# Mutating a nanobody against a Rozella allomycis Vac14 domain

The surface covered by this nanobody was a largely helical, hydrophobic face of the vacuole morphology and inheritance protein 14 (Vac14) domain-containing protein from Rozella allomycis. All structures and effects described here came from comparing computer predictions, not from measurements.

Target sequence: MASEQQVLFKNLSDKLYEKRKIAAIEVERSVKDMWQNRDIAKIKQTIEYLSQEFAFSVFPNSRNGGLIGLAAVAIAMGEVIS

Starting nanobody: QVQLQESGGGLVQPGGSLRLSCAASGSISSILLTGWYRQPPGKQREWVATILSVGFTVYADSVKGRFAISRDNAKNTVYLQMNDLKPEDTAVYYCNAVIEDSESWGQGTQVTVSS

Backbone model:
């Protein structure tokens, strides 16, 4: 069964802009929760997954989704650390 | 455990440039991401830019197009190239590294943009 997180990451590559935007916002919230819970290992796994499975994909929509996801991670971390 | 040391701050005129350095030592292979933050006088610390271990970079809107974050893995150093500096960029600049189990902060370096 695909995890809720895996479904979220696939929505980053959705053809509909509104789904990609919602997914990016939910990635930000998820990463902030991981930081609050001190689950830095899961933040690492999130970065690695988005990088390996999406940003380096041969498919353009997957690459774009990976970059959106990685940007959401970085923005969330910037907000919670500052 | 990672230790960070910022350098490269100073006094510069508006429109000028500075390059900040964040040298890392210790368990540097465990660094997940490195970010630059700044605290203007009398204000809260704010995020400036981040570089992820995978090389991806993201910037706050206020510095986009003027600042560039980069990493030299051979020197274990992250840089912040600051161009077209403005008085509102005046702040103490800090680097932060998120590592496997926690985070680490540098001591900060003062940047003052004034004529």
């Amino acid at each position: 069964m695909a995890s809720e997180q895996q479904v979220l990451f696939k929505n980053l590559s959705d053809k509909l802009y509104e789904k990609r935007k919602i997914a990016a916002i939910e990635v930000e919230r998820s990463v902030k929760d991981m930081w609050q819970n001190r689950d830095i290992a899961k933040i690492k796994q999130t970065i690695e997954y988005l990088s390996q499975e999406f940003a380096f994909s041969v498919f353009p929509n997957s690459r774009n989704g990976g970059l959106i996801g990685l940007a959401a991670v970085a923005i969330a971390m910037g907000e919670v650390i500052s | 455990q990672v230790q960070l040391q910022e350098s490269g701050g100073g006094l510069v005129q508006p429109g000028g440039s500075l390059r900040l350095s964040c040298a890392a030592s210790g368990s540097i292979s465990s660094i997940l991401l490195t970010g630059w933050y700044r605290q203007p006088p009398g204000k809260q610390r704010e995020w400036v830019a981040t570089i992820l271990s995978v090389g991806f970079t993201v910037y706050a809107d206020s510095v986009k197009g003027r600042f560039a974050i980069s990493r030299d893995n051979a020197k274990n150093t992250v840089y912040l190239q600051m161009n077209d500096l403005k008085p509102e960029d005046t702040a103490v600049y800090y680097c932060n590294a998120v590592i496997e189990d926690s985070e680490s902060w540098g001591q900060g370096t003062q940047v003052t943009v004034s004529s």

Numbering runs sequentially along each chain rather than following an antibody scheme. The binder's CDR1 lay against target I43, K44, I47 and M77, and CDR2 covered I47, S51 and the helix from L67 to A74. CDR3 reached W35, I40, K44 and I81, while framework residues met I75, G78, I81 and S82. Each mutant was made from the baseline, the best design up to that point, and compared with it.

## L52N/E103D

Binder L52 in CDR2 rested on target I47 and L70, and E103 in CDR3 touched target W35. The double mutant was predicted to fall far short of the baseline. No reliable complex emerged. Asparagine probably suited the hydrophobic site poorly, although the shorter acid at 103 could also have contributed.

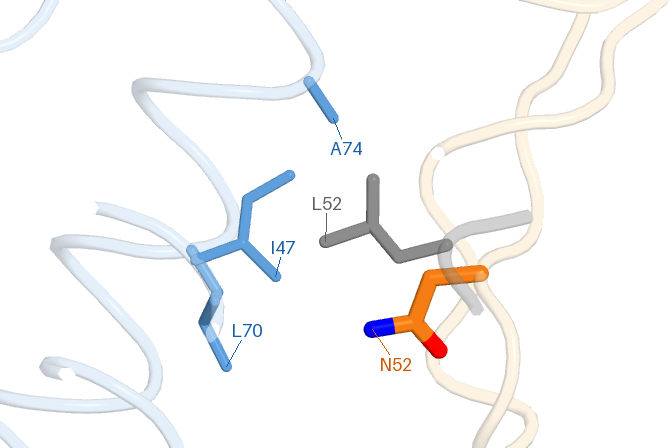
L52N laid onto the baseline pose near target I47, L70 and A74, with the old side chain gray, the new one orange and target residues blue. Here and below, any dashes link polar atoms that lie close in one sampled model; only those that persist from model to model count as bonds in the text.

## V54P/S102E

Binder V54 in CDR2 contacted target I47 and S51, while S102 in CDR3 only grazed target I40. Predicted binding was on par with the baseline. Proline kept both contacts, suggesting that its compact nonpolar ring could stand in for valine, and E102 remained peripheral. Binder F56 gained target A55 and F56 but lost A71, and binder L52 lost I47.

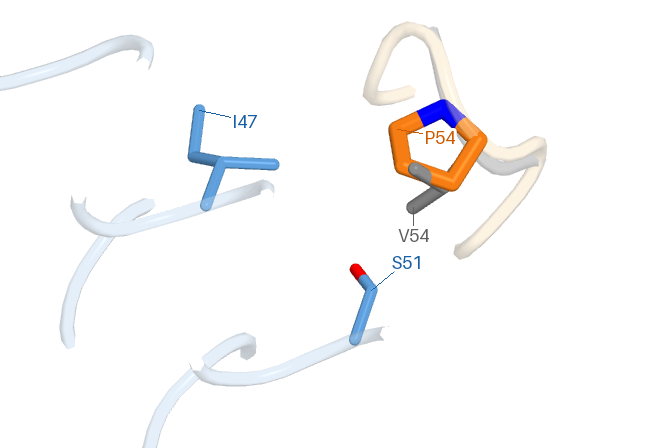
V54P beside target I47 and S51.

## L32A

Binder L32 in CDR1 lay against target I43, K44 and I47. The predicted effect of alanine was strongly unfavorable, and the binder could not be placed with confidence. A methyl group was probably too short to cover this patch.

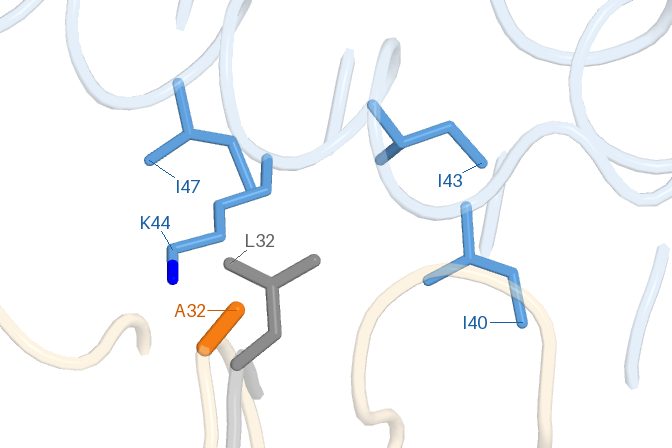
L32A laid onto the baseline pose near target I40, I43, K44 and I47.

## L32W

With tryptophan replacing the same leucine against target I43, K44 and I47, binding was expected to be comparable. W32 retained all three and added I40, but binder V54 lost target I47 and binder V98 lost target W35. The site apparently had room for a larger hydrophobe, with gains offset elsewhere.

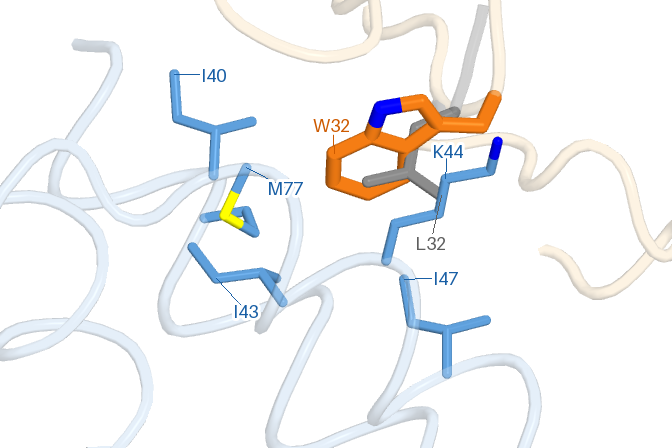
L32W among target I40, I43, K44, I47 and M77.

## T50Y

Binder T50 in CDR2 sat against target A74. The tyrosine mutant underperformed the baseline in the prediction. Y50 met target M77 instead and the binder shifted, separating its L32 from target I43 and I47 and its N96 from target I81. The ring was probably too bulky for the original fit.

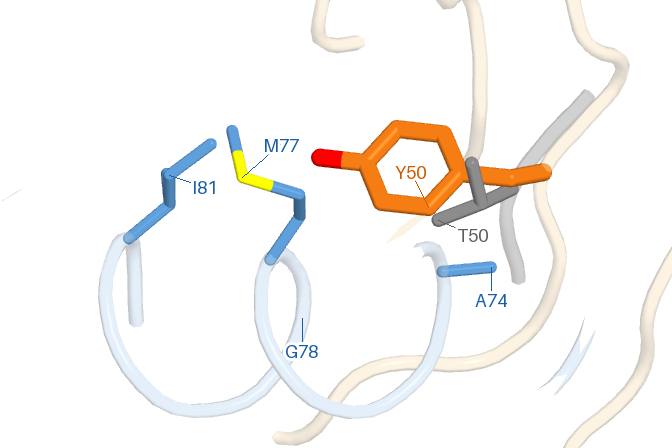
T50Y near target A74, M77, G78 and I81.

## L32I/L33G

Binder L32 covered target I43, K44 and I47, and its neighbor L33 touched target M77. Modelled binding after both mutations was far worse, with no dependable pose. Glycine removed a hydrophobic side chain and may have loosened CDR1, but the altered branching at 32 could also have mattered.

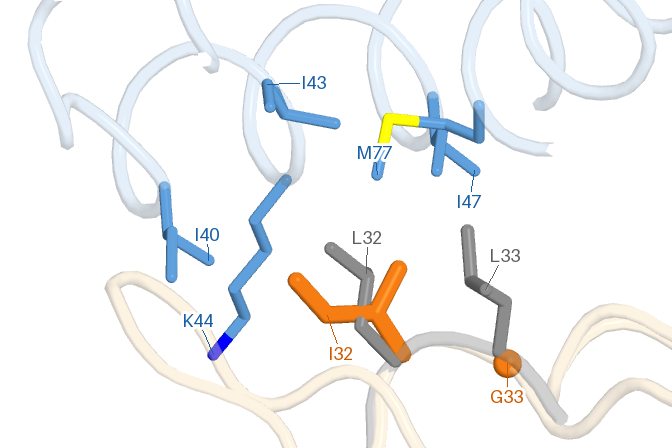
L32I/L33G laid onto the baseline pose near target I43, K44, I47 and M77.

## L33D/D101S

Binder L33 contacted target M77, whereas D101 in CDR3 scarcely reached target I40. The computed verdict on this pair was strongly unfavorable, and no convincing complex formed. A carboxylate against methionine seemed the likelier cause, though L33D was not tested alone.

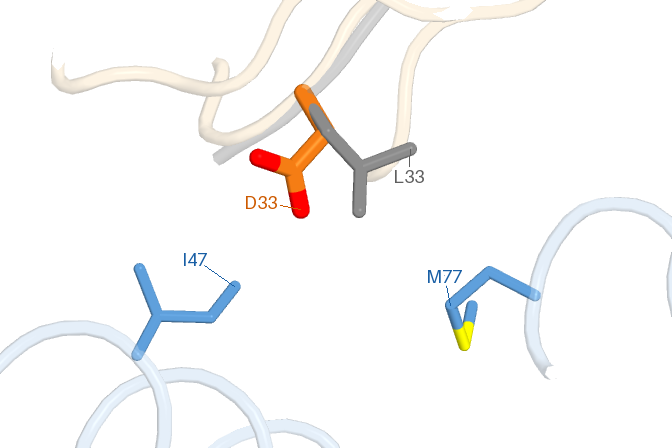
L33D laid onto the baseline pose near target I47 and M77.

## E103L

Binder E103 lay against target W35. With leucine there, binding was predicted to improve, and this mutant became the baseline. L103 touched both W35 and I81, while binder N96 lost its contact with I81. A nonpolar side chain plausibly suited these two hydrophobes better than a charged one.

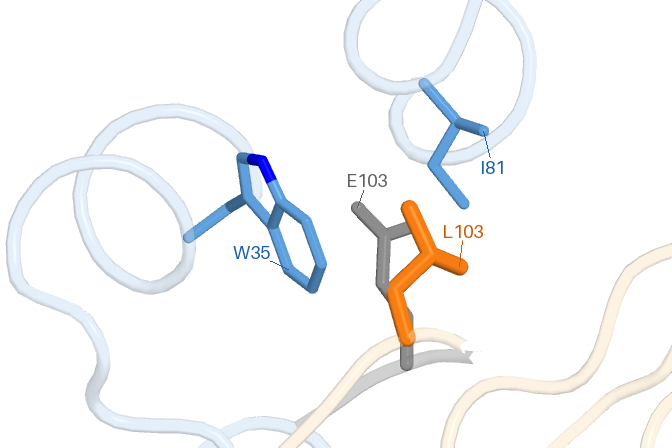
E103L beside target W35 and I81.

## V58A

In the new baseline, binder V58 in CDR2 touched target A71, A74 and I75. The alanine mutant was predicted to outperform it and was carried forward. A58 kept A74 and I75, framework Y37 gained a hydrogen bond to the backbone of target G78, and framework W47 reached target E79. Although binder L32 lost target I43 and binder V54 lost target S51, the smaller residue may have let the framework settle closer.

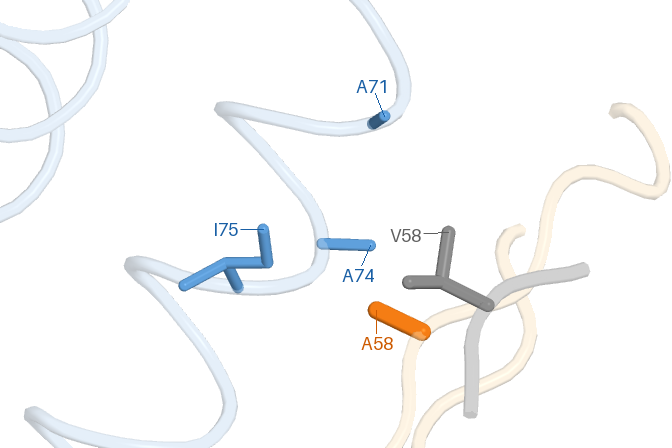
V58A facing target A71, A74 and I75.

## L32Q/L103D

Binder L32 now touched only target K44, and L103 spanned target W35 and I81. Predicted binding of the double mutant was far below the baseline, without a trustworthy pose. Both mutations put polar groups on greasy surfaces, so either or both could have been responsible.

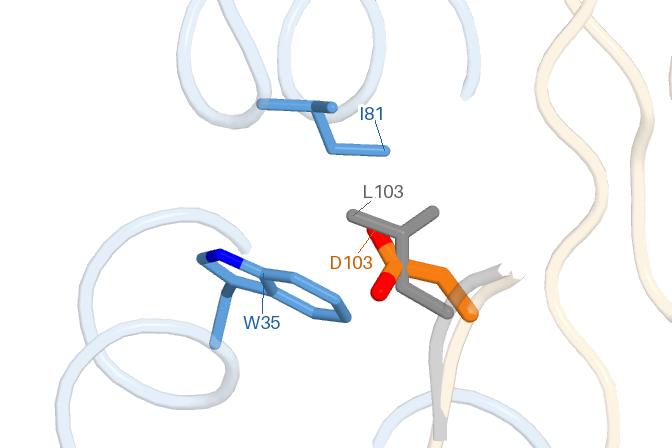
L103D laid onto the baseline pose near target W35 and I81.

## F56V/S102G

Binder F56 in CDR2 rested on target L67 and L70, and S102 brushed target I40. The computed effect was favorable, and both mutations entered the baseline. V56 contacted L70 and A71, while G102 stayed marginal. Binder Y37 added a hydrogen bond to the backbone of target M77 and binder E100 pressed against target K44, though binder V98 lost I40. A smaller residue at 56 or a more flexible CDR3 may have eased the fit; the two were not separated.

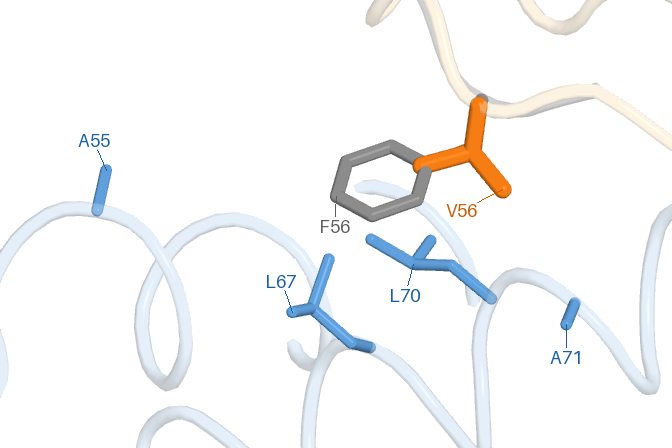
F56V near target A55, L67, L70 and A71.

## I99A

Binder I99 in CDR3 made only glancing contact with target I40. With alanine, binding was expected to be comparable, so the baseline stood. A99 was equally peripheral and binder V98 regained I40, suggesting that the isoleucine side chain contributed little.

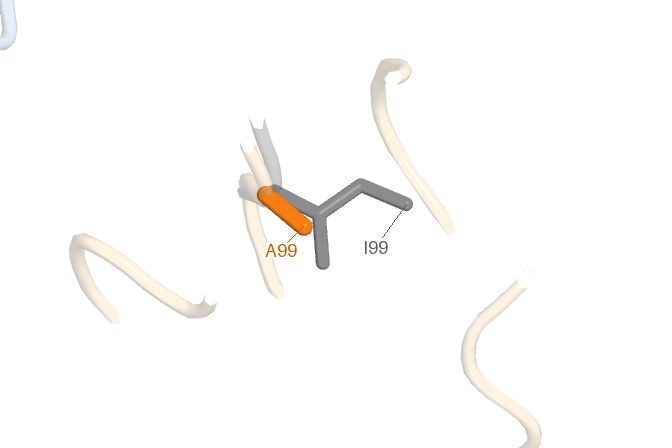
I99A, with no target residue close enough to be drawn.

## L52R

Binder L52 by now nestled against target L70, V73 and A74. The arginine mutant was predicted to perform far worse and could not be positioned reliably. This single mutation suggested that the site needed a nonpolar occupant, consistent with the earlier asparagine mutant.

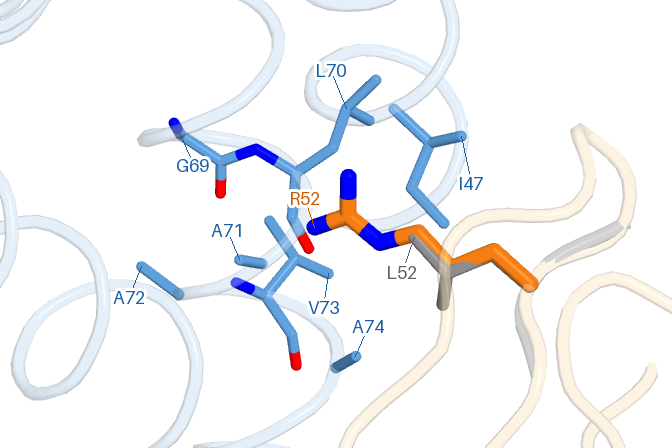
L52R laid onto the baseline pose near target I47, L70, V73 and A74.

## V54G/E100D

Binder V54 touched target I47 and L70, while E100 in CDR3 lay along target K44 and formed a salt bridge with it. Modelled binding was far worse than the baseline, with no credible pose. Glycine removed hydrophobic contact and aspartate shortened the acid's reach; this mutant alone could not distinguish the two.

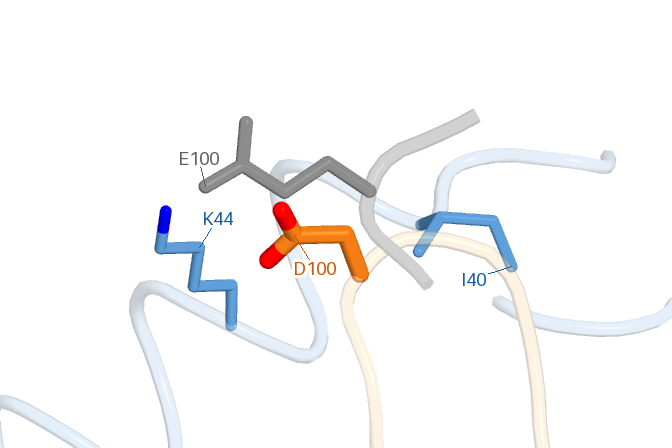
E100D near target I40 and K44.

## V54G/E100R

Here the loss of binder V54, against target I47 and L70, was combined with charge reversal at E100, the partner of target K44. The predicted effect was strongly unfavorable, again without a reliable complex. Arginine might have repelled the lysine, but the shared V54G was another candidate.

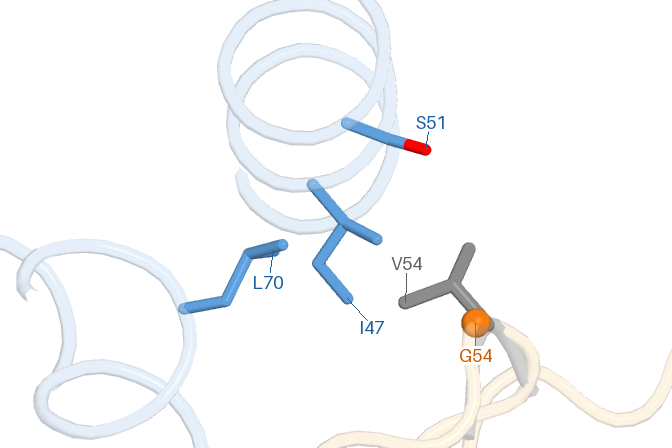
V54G laid onto the baseline pose near target I47, S51 and L70.

## T50L/A58S

Binder T50 touched target A74, and A58 touched target A74 and I75. With both replaced, binding was expected to be similar, and neither mutation was kept. L50 added target M77, while S58 retained its contacts and hydrogen bonded to the backbone of A74. Binder V98 regained target I40, but binder W47 lost target I75. The additional contacts brought no clear benefit.

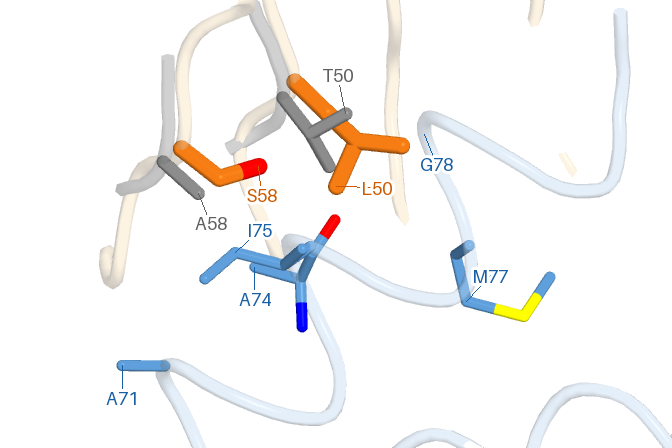
T50L/A58S near target A71, A74, I75, M77 and G78.

## E100D

Binder E100, which lay along target K44 and paired with its charge, was shortened on its own. The mutant was predicted to perform like the baseline, which was retained. D100 preserved the salt bridge without the nonpolar contact. This pointed to V54G as the main liability in V54G/E100D, while the effect of E100R remained unresolved.

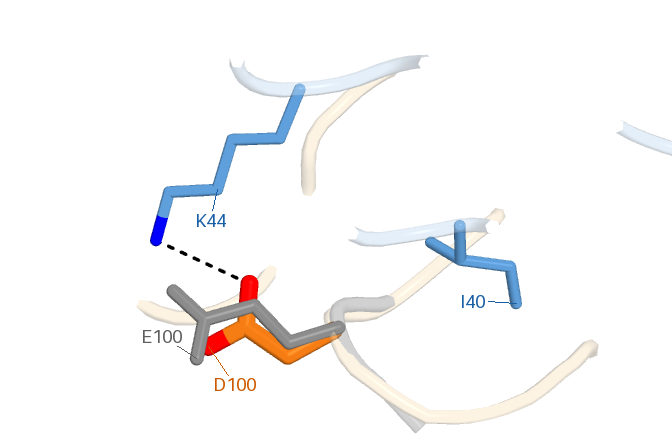
E100D beside target I40 and K44.

## The resulting design

The best design carried F56V, V58A, S102G and E103L. It was predicted to bind far better than the starting nanobody, through a confidently modelled interface.

Final sequence: QVQLQESGGGLVQPGGSLRLSCAASGSISSILLTGWYRQPPGKQREWVATILSVGVTAYADSVKGRFAISRDNAKNTVYLQMNDLKPEDTAVYYCNAVIEDGLSWGQGTQVTVSS

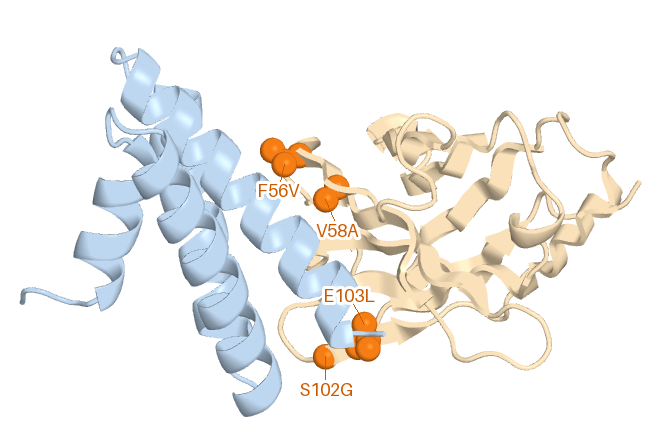
The final complex, with the target pale blue, the binder pale orange and the side chains that differ from the start as orange spheres.

## What this target wants from a binder

The predictions favored hydrophobic coverage with carefully sized side chains. Binder position 32 needed nonpolar bulk, such as leucine or tryptophan, near target K44, and leucine stayed at 33 against M77. Leucine suited 52 against target L70, V73 and A74, and 103 against W35 and I81. Position 54 appeared to need a compact nonpolar residue near target I47.

Along the target helix bearing A71, A74 and I75, the predictions favored alanine at 58 and, together with S102G, valine at 56. Framework Y37, W47 and W105 covered the target's C-terminal end, with Y37 hydrogen bonding to its backbone. Either acid at 100 paired with target K44, while 99 and 102 were peripheral.

The predictions argued against alanine at 32, tyrosine at 50 and arginine at 52. On the less direct evidence of double mutants, they also discouraged glycine at 33 or 54 and polar or acidic replacements at 32, 33, 52 and 103.